The starting design is an 83-residue minibinder against guanine deaminase.

Target sequence: MGENNHQYWMKTAVREAYENVRLAQGGPFGAIVVKDGKIIGTGRNLVTSLNDPTAHAEVQAIREACRHLGDFQLKGCTIYTSCEPCPMCIGAIYWARPDAVYYACTKEEAAGIGFDDQFIYEEIAKPMDQRFIPMEQIKTAESLLPFNAWRASSSKIEY

Starting binder sequence: QSKRLSELTPEERERLEALLREAALALEHGPGSYDFADARFAVDDHLYEAGVQPSDSRPFTQVLKDNGAAGANRYLRRAIAAN

The binder lays its second helix along a charged helix of the target. Binder F41 rests against target T12, R15 and E16, while binder R40, D44 and D45 form salt bridges nearby. Binder G32 makes a backbone hydrogen bond with I39 on a target strand, and the binder's third helix reaches target Q25, T42 and E64. All structures and effects on binding described here come from computation and have not been measured.

## Variant 1: R40P

Binder R40, in the second helix, forms a salt bridge with target E16 and lies near the like charge of target R44. With proline here, the variant scores far below the starting design and has no reliably predicted binding pose. Proline removes the charge and cannot donate a backbone hydrogen bond, so it may disturb the helix too.

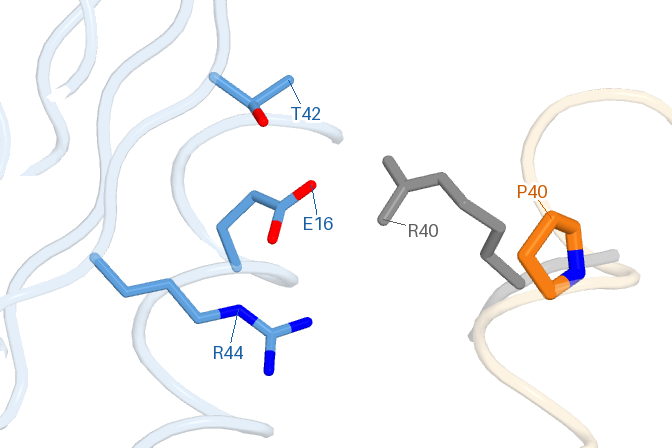
R40P laid onto the earlier pose, with the old side chain gray, the new one orange and target E16, T42 and R44 blue. Each close-up shows one of several predicted models, with close polar atoms joined by dashes; the description keeps to bonds found in a majority of the models.

## Variant 2: R58F

In the binder's third helix, R58 leans against Q25 in a target loop. Phenylalanine scores below the starting design, and the binder's placement becomes uncertain. A rigid ring may fit beside this loop less easily than a flexible arginine.

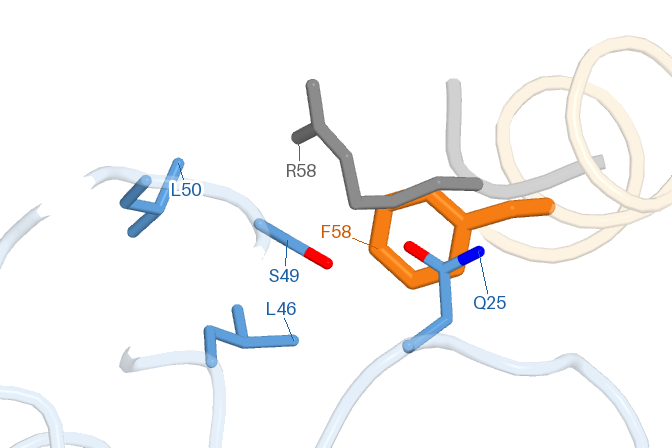
R58F beside target Q25, L46, S49 and L50.

## Variant 3: R40E+Y48D

Two acids replace binder R40, which pairs with target E16, and binder Y48, which rests on target R22. The result scores far below the starting design, with no dependable pose. Repulsion between the new glutamate and target E16 is plausible, although either change could be responsible.

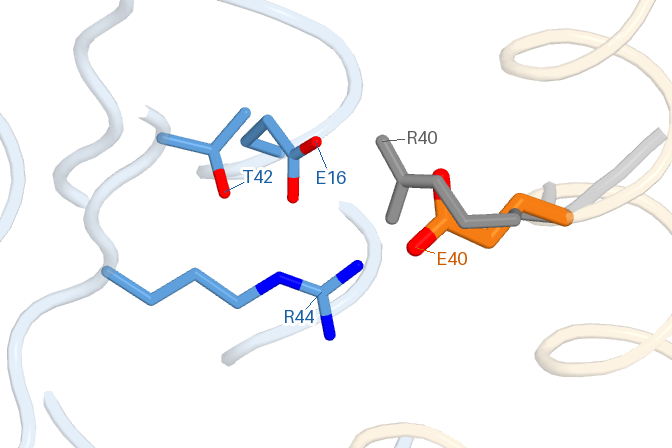
R40E overlaid on the earlier pose, near target E16, T42 and R44.

## Variant 4: R58V

A small, branched hydrophobic residue replaces the binder arginine lying against target Q25. This variant scores above the starting design and becomes the best design so far. Valine keeps the Q25 contact and adds target L46. Binder P54 and S57 now also engage Q25, and binder K65 gains a hydrogen bond to the backbone of target T42. The compact side chain probably lets the third helix settle more snugly.

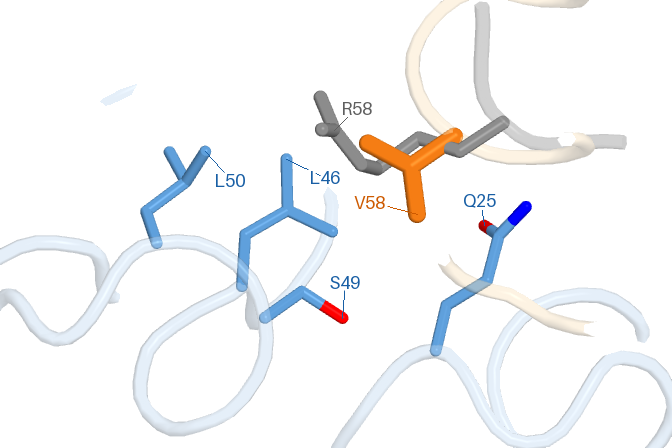
R58V with target Q25, L46, S49 and L50.

## Variant 5: Q1V+R40Y

With R58V carried forward, the binder's terminal Q1 touches target L23 and A24, and its R40 still pairs with target E16. Changing both gives a variant that scores far below the best design so far and cannot be placed reliably. Losing arginine may again matter, but its effect cannot be separated from that of Q1V.

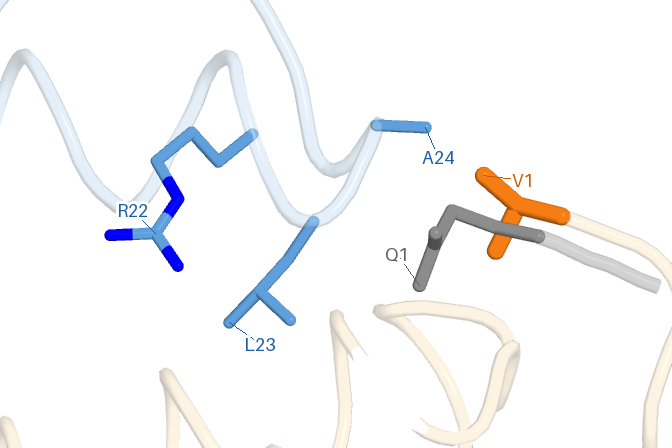
Q1V superimposed on the earlier pose, beside target R22, L23 and A24.

## Variant 6: V58T

Binder V58 contacts target Q25 and L46, and threonine keeps its shape while exchanging a methyl for a hydroxyl. The variant scores far below the best design so far. T58 retains Q25 but loses L46. Binder P54 and S57 also let go of Q25, although binder T61 gains a hydrogen bond to it. A short side chain here apparently needs to be nonpolar to sit against the leucine.

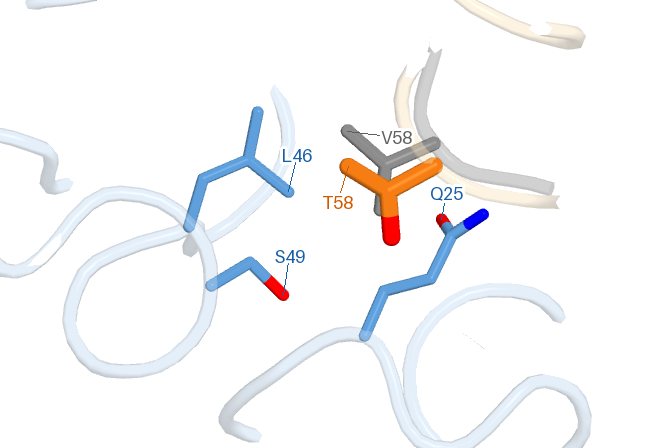
V58T near target Q25, L46 and S49.

## Variant 7: D45N+S57E

Binder D45 forms salt bridges with target R15 and R22, while binder S57 hydrogen bonds to target Q25. Together, the replacements score far below the best design so far and leave the pose unresolved. Neutralizing the aspartate likely weakens its hold on both arginines, though the larger, charged residue at 57 may contribute.

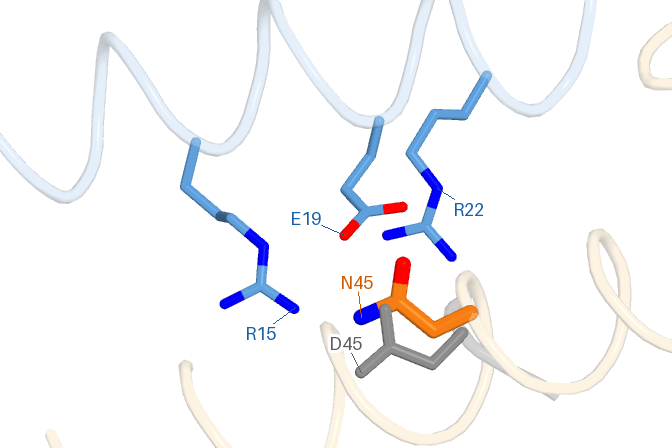
D45N laid onto the earlier pose, among target R15, E19 and R22.

## Variant 8: R40H+Y48W

Histidine replaces the binder arginine paired with target E16, and tryptophan enlarges the binder ring lying on target R22. This combination scores far below the best design so far, and no trustworthy pose emerges. Histidine, shorter and mostly neutral, is probably a poor substitute for arginine, but tryptophan's bulk could also interfere.

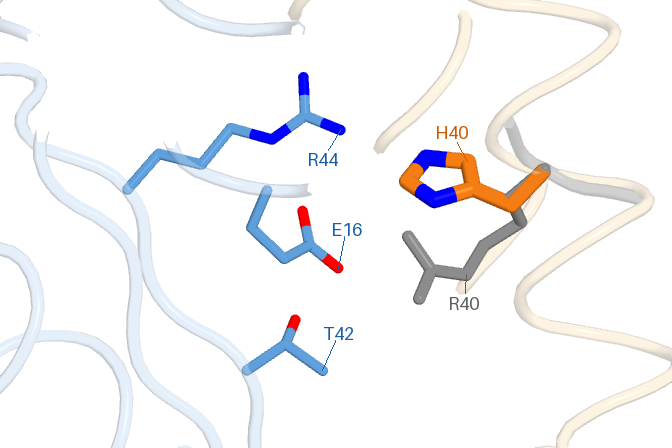
R40H overlaid on the earlier pose, with target E16, T42 and R44.

## Variant 9: P54F

Binder P54 sits early in the third helix, against target A24 and Q25. Phenylalanine scores far below the best design so far. The prediction offers no reliable contacts to explain this, but the ring may crowd the loop, or proline may be needed to shape the start of the helix.

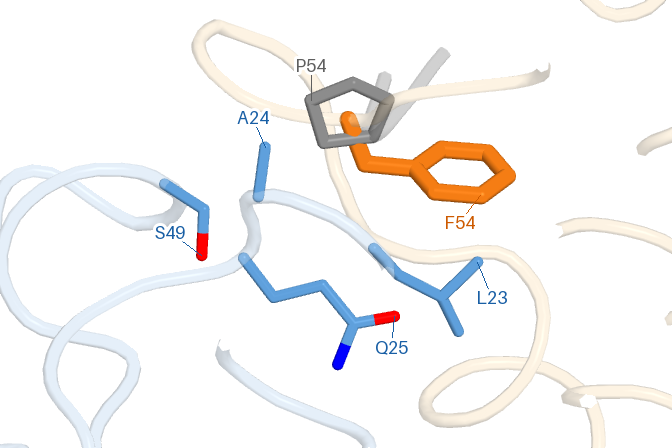
P54F beside target L23, A24, Q25 and S49.

## Variant 10: Y34Q+Y48Q

These tyrosines lie at opposite ends of the binder's second helix, Y34 grazing target Y8 and T12, and Y48 resting on target R22. The glutamine pair scores below the best design so far. Binder Q34 touches Y8 and hydrogen bonds to T12, while binder Q48 both touches and hydrogen bonds to R22. The new bonds, which compete with water, may not repay the loss of broad aromatic surfaces.

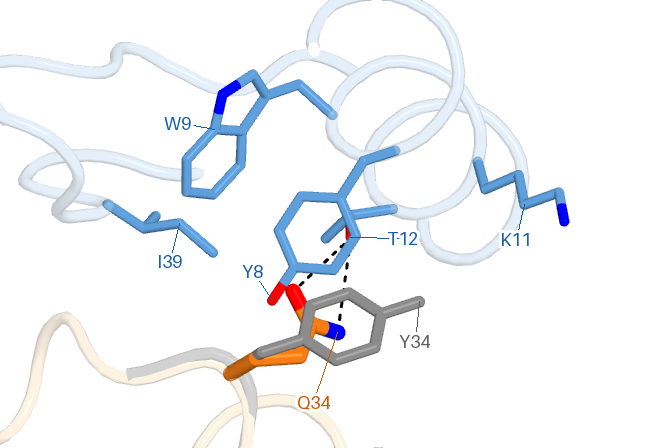
Y34Q with target Y8, W9, K11, T12 and I39.

## Variant 11: F41D

Binder F41 covers target T12, R15 and E16 in the middle of the interface. With aspartate, the design scores far below the best design so far and lacks a credible pose. The likely cause is the loss of central packing, compounded by a negative charge next to E16.

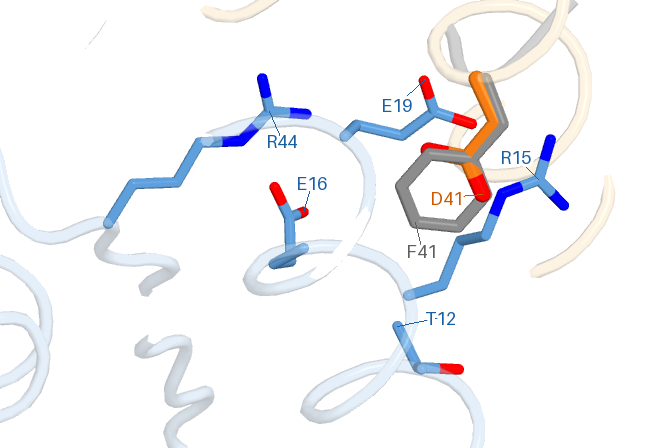
F41D set on the earlier pose, facing target T12, R15, E16 and E19.

## Variant 12: D44S

Binder D44 forms a salt bridge with target R44 and touches target L23 and the similarly charged E19. Serine scores above the best design so far and is carried forward with R58V. It hydrogen bonds to target E19 and R22. Binder F41 now reaches E19, and binder P54 and V58 reach L23, although P54 leaves target A24. Relief of charge repulsion probably allows this shift. Binder R40 also parts from target E16 and R44, so its salt bridge is dispensable in this arrangement.

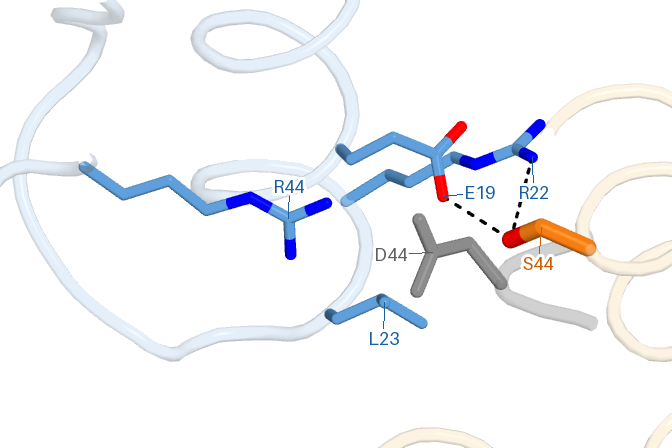
D44S among target E19, R22, L23 and R44.

## Variant 13: Y34I+S44Q

Binder Y34 now lies against target Y8 and W9, while binder S44 bonds to target E19 and R22. The double change scores below the best design so far. Isoleucine keeps both aromatic neighbors, whereas glutamine trades serine's hydrogen bonds for contact with target L23. That trade is the more visible explanation, but neither change is tested alone.

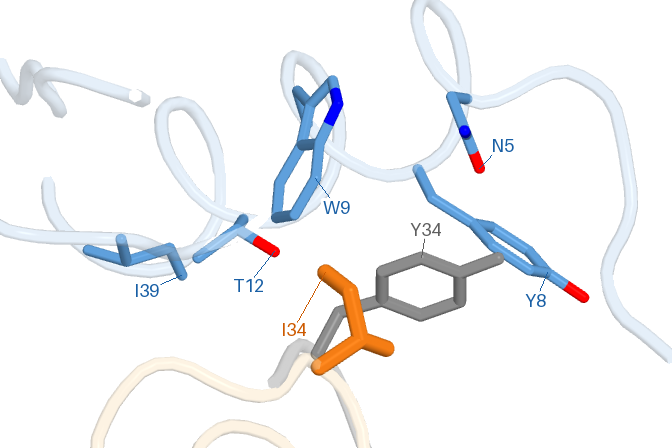
Y34I near target N5, Y8, W9, T12 and I39.

## Variant 14: D45E+Y48F

Two conservative changes affect binder D45, which bridges target R15 and R22, and binder Y48, which also meets R22. The variant scores below the best design so far. Phenylalanine preserves the R22 contact, but glutamate pairs only with R22 and remains near the negative charge of target E19. The longer acid may be poorly positioned to engage both arginines, and the missing tyrosine hydroxyl could matter too.

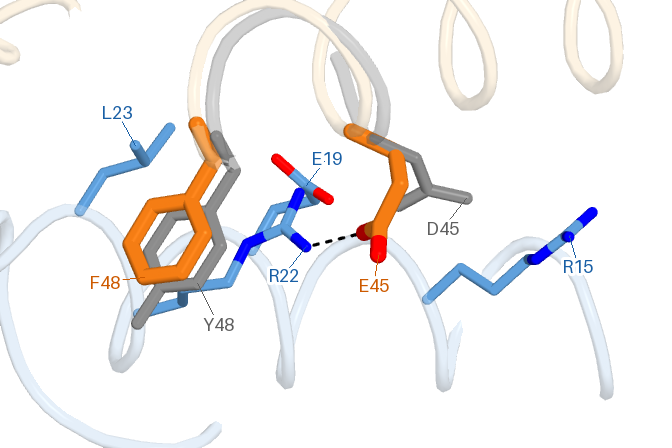
D45E+Y48F with target R15, E19, R22 and L23.

## Variant 15: V58R+T61L

In the binder's third helix, V58 touches target L23 and Q25, while T61 has no consistent partner. This pair scores above the best design so far, and both changes are kept. Arginine retains valine's contacts and hydrogen bonds to the L23 backbone, while leucine adds hydrophobic contact with L23. Binder K65 loses its packing against target T42 and its salt bridge with target E64. Arginine earlier scored below valine, so its value may depend on S44 or L61, or leucine may supply the gain.

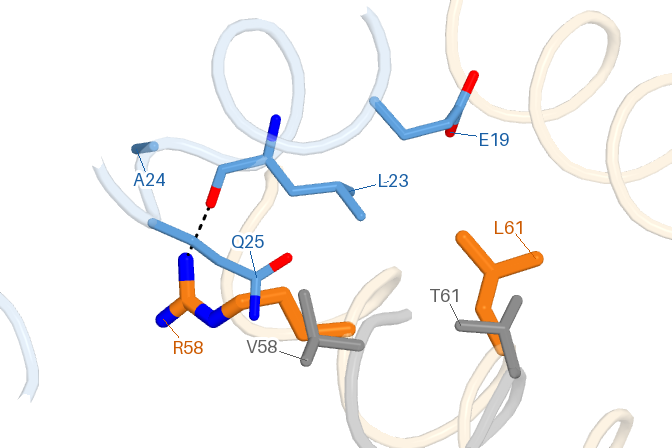
V58R+T61L beside target E19, L23, A24 and Q25.

## What the predictions favor

The best design overall is D44S+T61L, with position 58 back at its original arginine. It scores far above the starting design and has a confidently predicted interface.

Final binder sequence: QSKRLSELTPEERERLEALLREAALALEHGPGSYDFADARFAVSDHLYEAGVQPSDSRPFLQVLKDNGAAGANRYLRRAIAAN

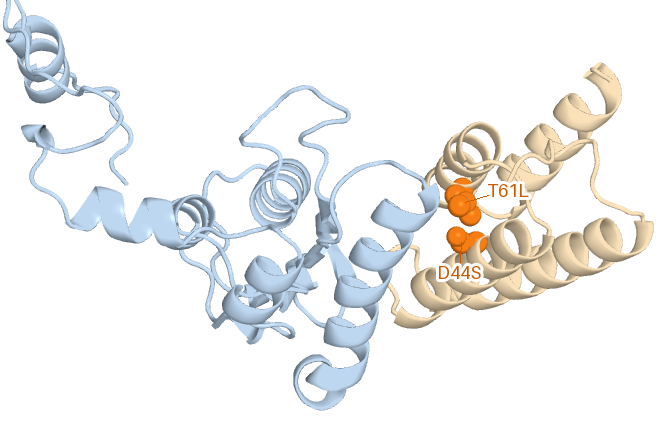
The final complex, with the target pale blue, the binder pale orange and the side chains changed by D44S+T61L as orange spheres.

Along the binder's second helix, the predictions favor a central phenylalanine at 41, a small neutral hydrogen bonding residue at 44 facing target E19 and R22, and aspartate at 45 between target R15 and R22. Binder tyrosines flank this core, Y34 meeting target Y8, W9 and K11, and Y48 meeting target R22. The backbone of binder G32 provides an anchor to target I39.

In the third helix, they favor surrounding target L23 with proline at 54, arginine at 58 and leucine at 61. Valine also serves at 58, whereas threonine and phenylalanine fare worse.

For predicted binding, it is best to avoid acids at binder positions 41 and 44, near the target's glutamates, and bulky rings at 54 or 58. Binder R40 is worth retaining: although its salt bridge is absent from the final interface, every variant that replaces it scores far below its parent.